# Mutating a minibinder against a DUF4440 protein

The target was a DUF4440 domain-containing protein from Bacteroidota. Its binding site spanned helical surfaces, a loop and a short stretch of strand.

Target sequence: MKTRLLSFICLLVITFSHAQESEVSLILGQREASNQALRAFDEELNATFSTADAFITTGAGTLIAGKEALSAYLKSQKGPKMYWIRTPDEVIVNPKTMLAWETGTWKGYYEDSDKPVVGGKYSAQWTKASGTWLIRSQLFVTLDQQ

Starting minibinder, 91 residues: SQRAVEMMILTGFGYAHYKQRQLEKRRERAAGDGEEIARIDEQLEITRQHEAPFQEFLAQVRRDGLRGAEEKMESIQNSPLLARLRELEAQ

Here is the predicted structure of the unmutated complex.
Amino acid sequence: MKTRLLSFICLLVITFSHAQESEVSLILGQREASNQALRAFDEELNATFSTADAFITTGAGTLIAGKEALSAYLKSQKGPKMYWIRTPDEVIVNPKTMLAWETGTWKGYYEDSDKPVVGGKYSAQWTKASGTWLIRSQLFVTLDQQ
Amino acid sequence: SQRAVEMMILTGFGYAHYKQRQLEKRRERAAGDGEEIARIDEQLEITRQHEAPFQEFLAQVRRDGLRGAEEKMESIQNSPLLARLRELEAQ
Repeated sequence: MKTRLLSFICLLVITFSHAQESEVSLILGQREASNQALRAFDEELNATFSTADAFITTGAGTLIAGKEALSAYLKSQKGPKMYWIRTPDEVIVNPKTMLAWETGTWKGYYEDSDKPVVGGKYSAQWTKASGTWLIRSQLFVTLDQQ
Repeated sequence: SQRAVEMMILTGFGYAHYKQRQLEKRRERAAGDGEEIARIDEQLEITRQHEAPFQEFLAQVRRDGLRGAEEKMESIQNSPLLARLRELEAQ
């Protein structure tokens, strides 16, 4: 039962993804899982999508060095709870280095709303050095604010 | 495992949203080609219609673990809309 169900789900994922896009699809899954971790306000889970030494520049220009610092930064935020949704526009994998380039847009929301109040653009470098796609660096810039 | 199933569902979401973005860019480049625009618009509509069943599936897996997951997946897999999407992508 478990093996059949897992095979079934693998076939469904392949149906939605072209074979040449399999690495892109895995990165998109990690990004979606990160969006949902933020939506659930699970800062520890969200940090697991980054390398231990990942660099992140926030939309307001704060530099965060490392996934432990990312988790602490998210936990320390004051005021109304917010969540963020990152929407990829382009993902390009270099199969020789197993590094990947992502660009996209992001929007920020108050916990009880689906209407964005802040947003902008981002870029990210991903690495598969550990065997799983993890964020090595991200750069966010706030470009829209209510 | 439950986590593996969750990640496969999330990969499907991510790919569907990304495909929508690529289709939108292709649509912009297809100005003046009504046949191509019609094919793209059908693909976009199909991808939108499938989001709700997958959202329901993810919620079910998070709530109930793998109980009932095979039946739910079979329902989604047998959708005529998914078969139509495969046809359009093969063109």

All structures and outcomes here were computed, and none was measured in the laboratory.

In the starting design, the binder's first helix laid Met7, Leu10 and Thr11 along the target helix bearing Ser25 through Gln36. Farther along, binder Tyr18, Arg21, Gln22 and Lys25 met the target strand around Asp89, while the third helix lay against target Arg4, Leu5 and Phe8. Each round compared one mutation with the current lead, initially the starting design, and only mutations that ranked higher were carried forward.

## Round 1: tryptophan in place of Arg21

Tryptophan here was predicted to be very harmful. Arg21 had formed a salt bridge with target Asp89, and the mutant could not be placed reliably on the target. Lost charge, added bulk or both may have been responsible.

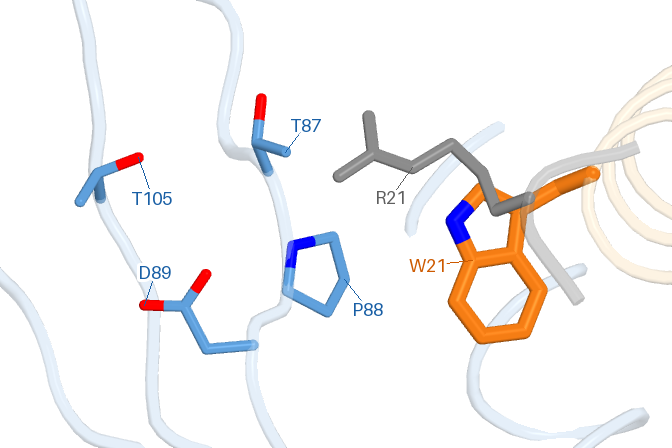
Tryptophan (orange) in place of Arg21 (gray), with target Thr87, Pro88, Asp89 and Thr105 (blue). Each close-up shows one of several predicted models, with close polar atoms joined by dashes; the text goes by what most predictions agree on, which may be fewer bonds.

## Round 2: asparagine in place of Glu74

This third-helix mutation was predicted to be harmless, though no improvement. Glu74 had rested against target Phe8, whereas the shorter asparagine made no lasting contact, suggesting that the original contact contributed little.

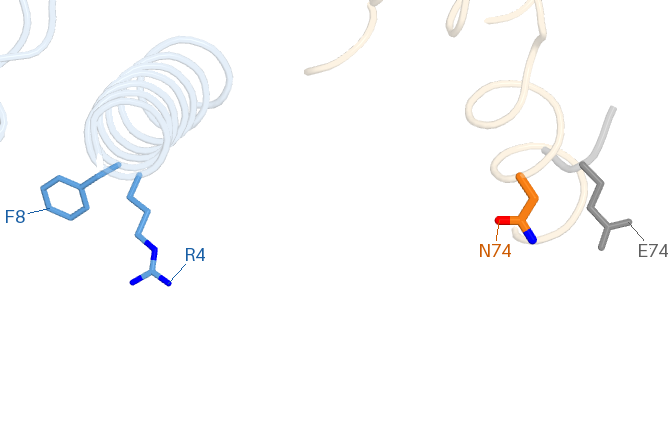
Asparagine in place of Glu74, with target Arg4 and Phe8.

## Round 3: arginine in place of Lys19

The arginine variant ranked level with the current lead. Neither positive side chain engaged the target consistently from this first-helix position. Binder Tyr15 lost its hydrogen bond to target Glu21, at no evident cost.

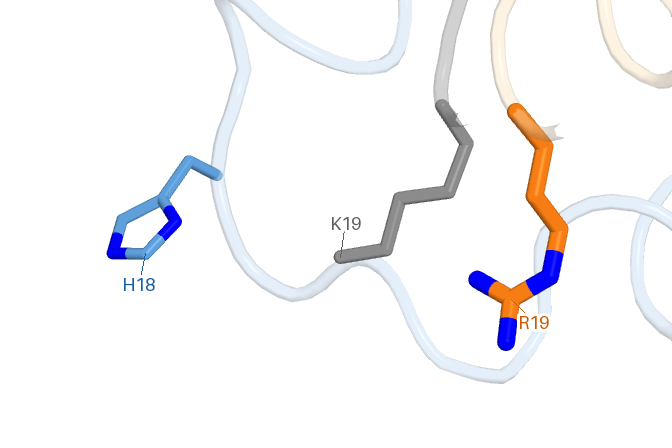
Arginine in place of Lys19, with target His18.

## Round 4: leucine in place of Phe54

Leucine was predicted to improve binding and entered the current lead. Neither residue held a contact with the target from this second-helix position, so the interface offered no explanation. Leucine may have fitted better among the binder's own helices.

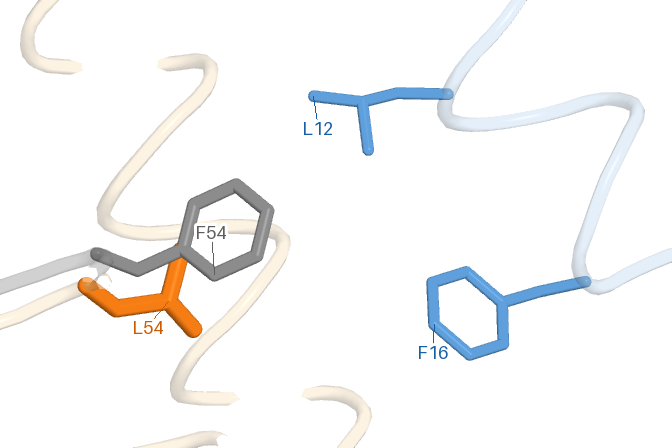
Leucine in place of Phe54, with target Leu12 and Phe16.

## Round 5: tryptophan in place of Arg3

Tryptophan at the start of the first helix was predicted to be tolerated, without benefit. Arg3 had only grazed target Leu45, while the new ring lay against target Phe49. Binder Met8, Lys19 and Gln77 also gained contacts, so a more extensive interface did not necessarily rank higher.

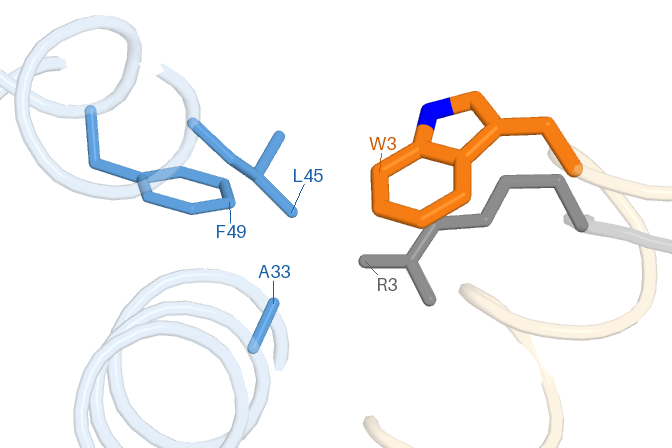
Tryptophan in place of Arg3, with target Ala33, Leu45 and Phe49.

## Round 6: serine in place of Leu10

Serine was predicted to impair binding severely. From the first helix, Leu10 had nestled against target Glu32 and Ala33, and without it no dependable binding arrangement emerged. A small polar side chain probably could not cover the alanine methyl group and the glutamate's hydrocarbon stem.

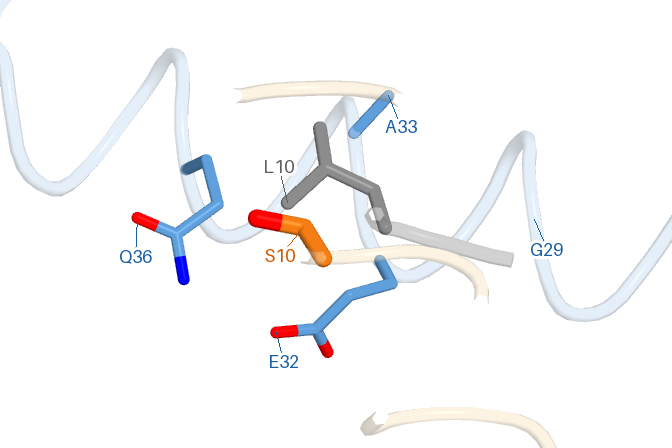
Serine in place of Leu10, with target Gly29, Glu32, Ala33 and Gln36.

## Round 7: asparagine in place of Met7

With asparagine here, the design ranked far lower. Met7, one turn from Leu10, had lain across target Gln30 and Ala33, and the mutant's placement was uncertain. This patch appeared to need the reach and nonpolar surface that methionine supplied.

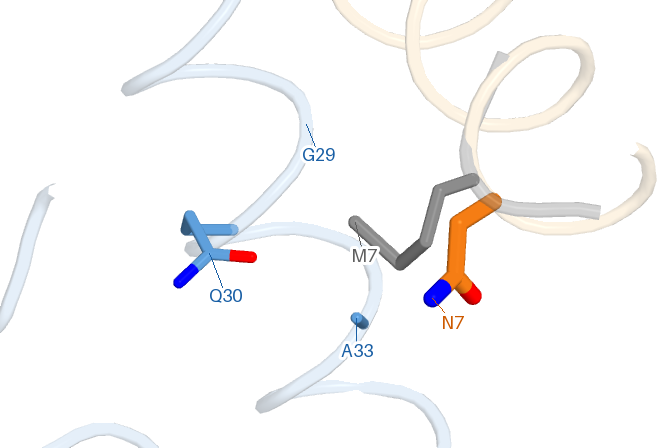
Asparagine in place of Met7, with target Gly29, Gln30 and Ala33.

## Round 8: isoleucine in place of Phe13

This first-helix mutation was predicted to be helpful and was kept. Both side chains touched target Glu32, but with isoleucine, binder His17 gained a hydrogen bond to that glutamate and binder Lys25 settled against target Asp89. Removing the ring may have made room for His17, one turn away.

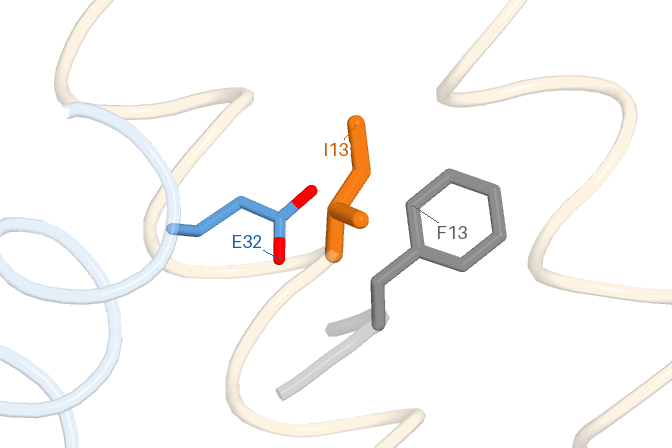
Isoleucine in place of Phe13, with target Glu32.

## Round 9: histidine in place of Gln22

Histidine left the ranking essentially unchanged. Gln22, in the first helix, had hydrogen-bonded to the backbone of target Asp89. Histidine found no regular partner, and binder Lys25 also lost its bond to that backbone, so these hydrogen bonds seemed dispensable.

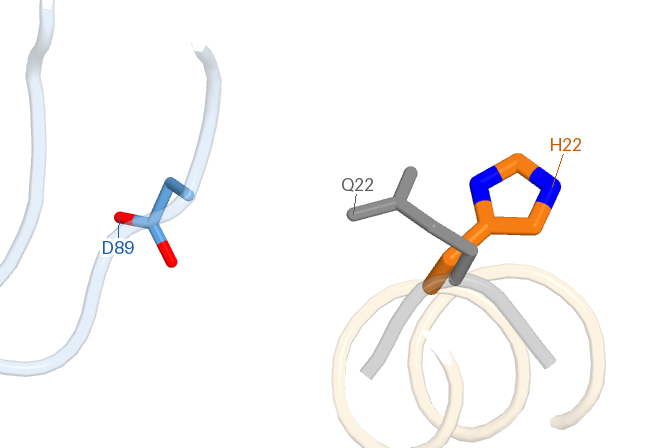
Histidine in place of Gln22, with target Asp89.

## Round 10: lysine in place of Leu10

Lysine was predicted to be highly damaging. It hydrogen-bonded to target Gln36 but gave up leucine's packing against target Glu32 and Ala33. Binder Thr11 also parted from target Ser25, and binder Ile13 and His17 from target Glu32. Together with the serine result, this suggested a need for nonpolar packing that a hydrogen bond could not meet.

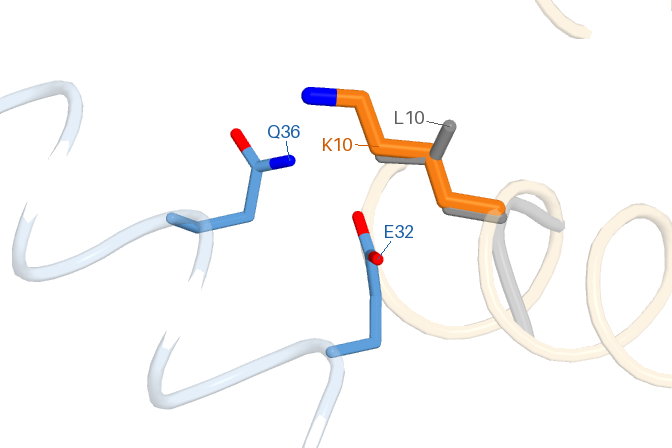
Lysine in place of Leu10, with target Glu32 and Gln36 and the old binder superimposed on the new pose.

## Round 11: asparagine in place of Gly14

The asparagine variant ranked far below the current lead. Like glycine, it only brushed target Leu28 and Glu32, but the binder shifted. Its Tyr18 and Arg21 gained contacts around the target strand, while its Leu10, Thr11 and Ile13 lost contacts along the target helix. Glycine, lacking a side chain, probably let the first helix approach closely.

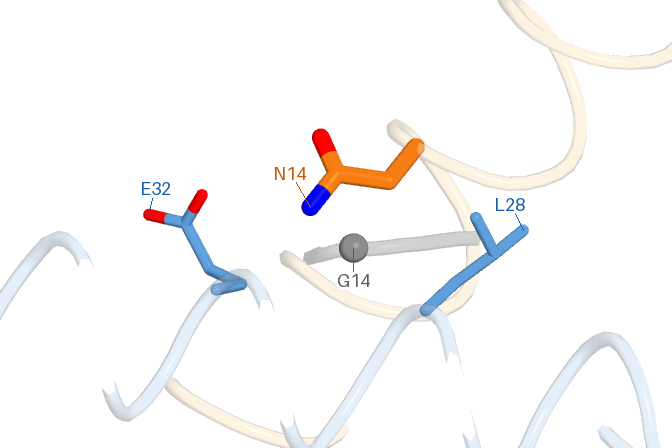
Asparagine in place of Gly14, with target Leu28 and Glu32.

## Round 12: lysine in place of His17

Lysine at this first-helix position was predicted to be advantageous and was carried forward. Histidine had hydrogen-bonded to target Glu32, whereas lysine lay along it and formed a salt bridge. A flexible chain with a dependable positive charge plausibly suited the carboxylate better than a mostly neutral ring.

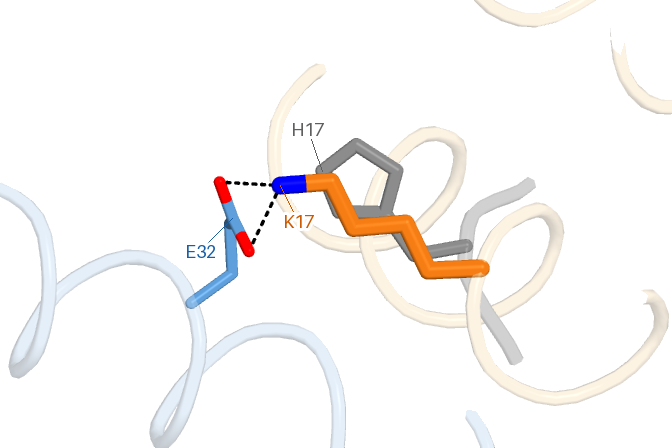
Lysine in place of His17, with target Glu32.

## Round 13: tryptophan in place of Glu70

This third-helix mutation ranked neither higher nor lower. Glu70 had made only glancing contact with target Met1 and Arg4, and tryptophan held no contact. The binder shifted, its Tyr15 trading target Phe16 for Thr15, its Met8 leaving target Ile9 and its Gln77 reaching target Cys10. The gains and losses may have balanced.

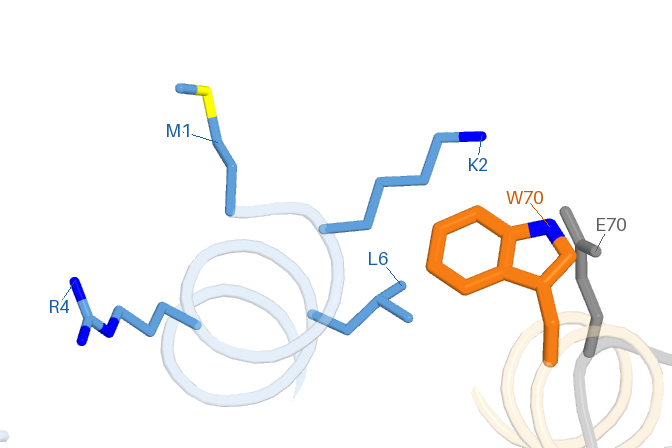
Tryptophan in place of Glu70, with target Met1, Lys2, Arg4 and Leu6.

## Round 14: phenylalanine in place of Val61

Phenylalanine was predicted to be harmless but no more. Neither side chain engaged the target, and the second helix apparently had room for the larger one.

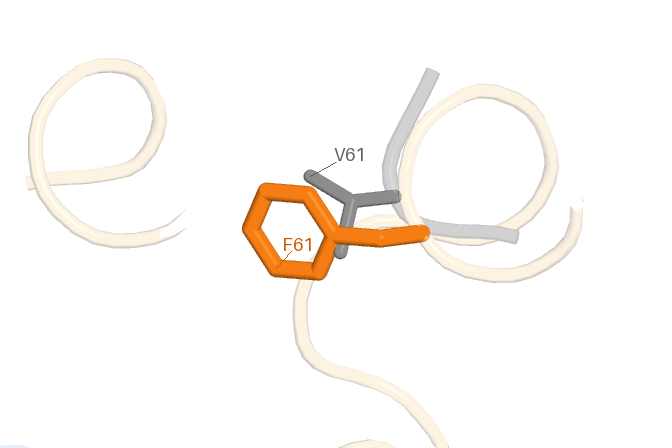
Phenylalanine in place of Val61, with no target residue near enough to draw.

## Round 15: glutamine in place of Tyr18

Glutamine was predicted to impair binding greatly. From the first helix, Tyr18 had fitted against target Leu28, Pro88, Asp89 and Glu90 and hydrogen-bonded to the backbone of target Val91. The mutant yielded no trustworthy pose. Although glutamine can form hydrogen bonds, it probably lacked the broad ring needed to bridge helix and strand.

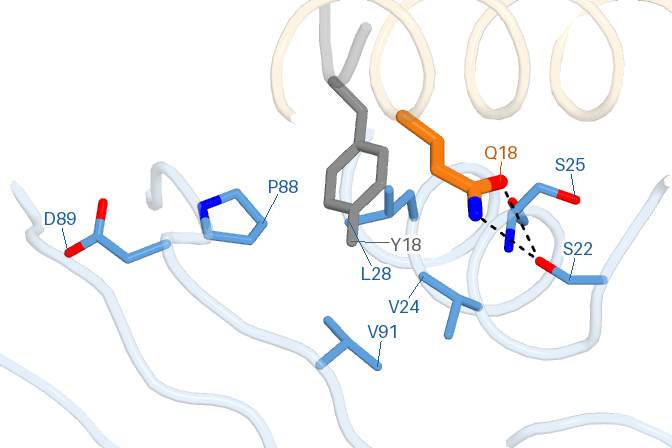
Glutamine in place of Tyr18, with target residues including Leu28, Pro88, Asp89 and Val91.

## Round 16: phenylalanine in place of His50

This second-helix exchange was predicted to be tolerated, and the current lead stood. Histidine had touched target Phe16, while phenylalanine touched target Leu12, and binder Glu70 reached target Met1. One ring contact seemed about as useful as the other.

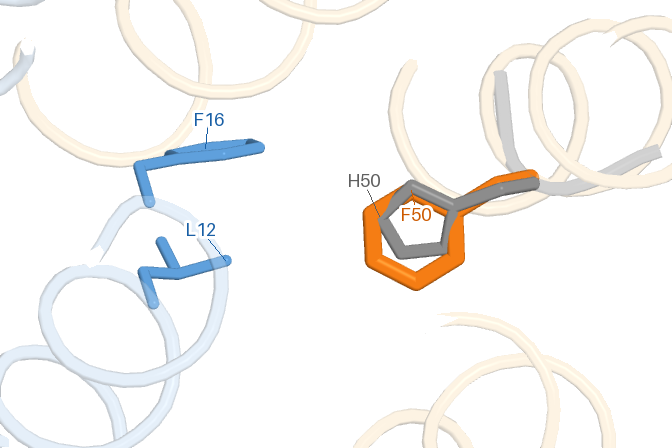
Phenylalanine in place of His50, with target Leu12 and Phe16.

## Round 17: valine in place of Tyr15

The valine variant ranked higher and became the current lead. Valine preserved tyrosine's packing against target Phe16 and Ser25 but dropped its hydrogen bonds to target Glu21 and the Phe16 backbone. Binder Leu10 reached target Gln36 and binder Leu66 reached target Leu5, while binder Met73 moved from target Leu5 to Leu12 and binder Leu85 left target Phe16. The compact side chain may have let the first helix seat better.

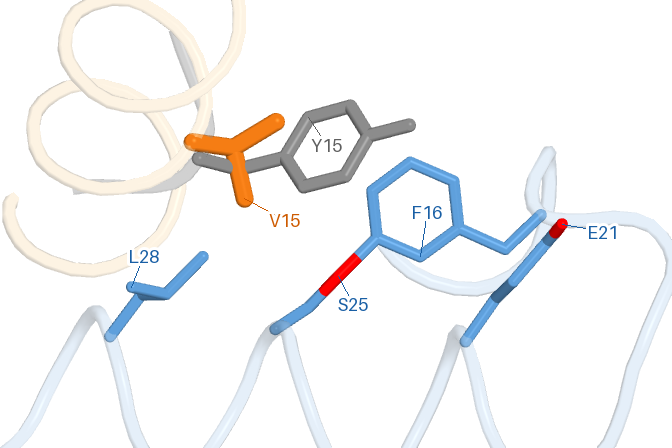
Valine in place of Tyr15, with target Phe16, Glu21, Ser25 and Leu28.

## Round 18: valine in place of Arg86

Valine in the fourth helix was predicted to be neutral. Arg86 had scarcely reached target Thr15, and valine made no persistent contact. Binder Val5, Met8 and Leu66 lost or exchanged contacts around target Leu5, Phe8 and Leu12, a patch that seemed to accept several arrangements.

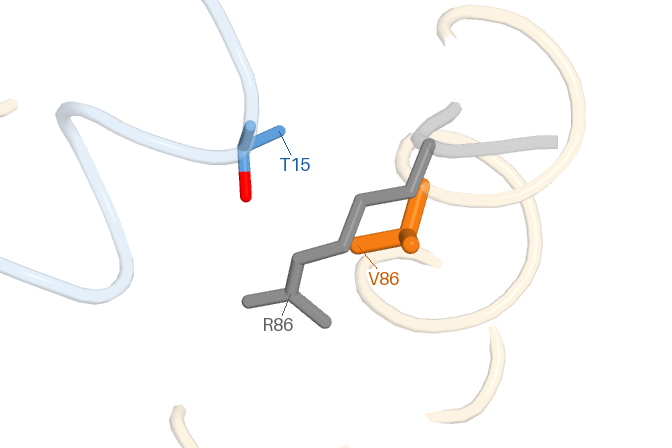
Valine in place of Arg86, with target Thr15 and the old binder superimposed on the new pose.

## Round 19: leucine in place of His50

Leucine was predicted to be helpful and was retained. In the current lead, His50 no longer touched the target consistently, and neither did its replacement. Binder Met8 left target Leu12 and binder Leu66 left target Leu5, so the contacts did not explain the gain. Since phenylalanine had not helped in an earlier background, shape within the binder may have mattered more than hydrophobicity alone.

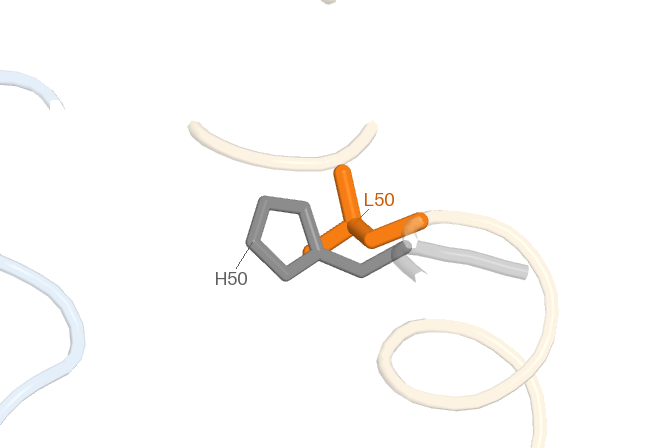
Leucine in place of His50, with no target residue near enough to draw.

## The resulting design and the target's preferences

The best design carried isoleucine in place of Phe13, valine in place of Tyr15, lysine in place of His17, and leucine in place of both His50 and Phe54. It ranked far higher than the start, and its interface was predicted with confidence.

Final sequence: SQRAVEMMILTGIGVAKYKQRQLEKRRERAAGDGEEIARIDEQLEITRQLEAPLQEFLAQVRRDGLRGAEEKMESIQNSPLLARLRELEAQ

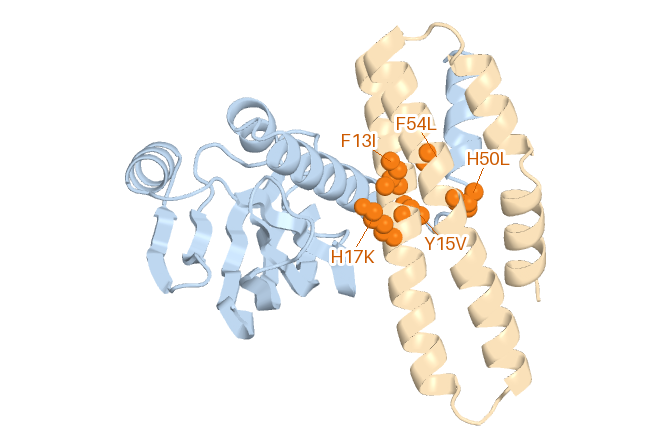
The whole final complex, with the target pale blue, the binder pale orange and side chains that differ from the start as orange spheres.

The predictions favored an interface carried by the binder's first helix. Against the target helix around Ala33, they favored sizeable nonpolar side chains at binder positions 7 and 10 and glycine at 14, with isoleucine at 13 and positively charged lysine at 17 meeting target Glu32. At the target strand, they favored tyrosine at binder position 18 and arginine at 21, paired with target Asp89. Aliphatic side chains were preferred to the original rings at binder positions 13, 15, 50 and 54.

The mutations to avoid, by these predictions, were polar or charged residues in the nonpolar patch at binder positions 7 and 10, added bulk at 14, loss of the ring at 18, and a bulky neutral residue at 21.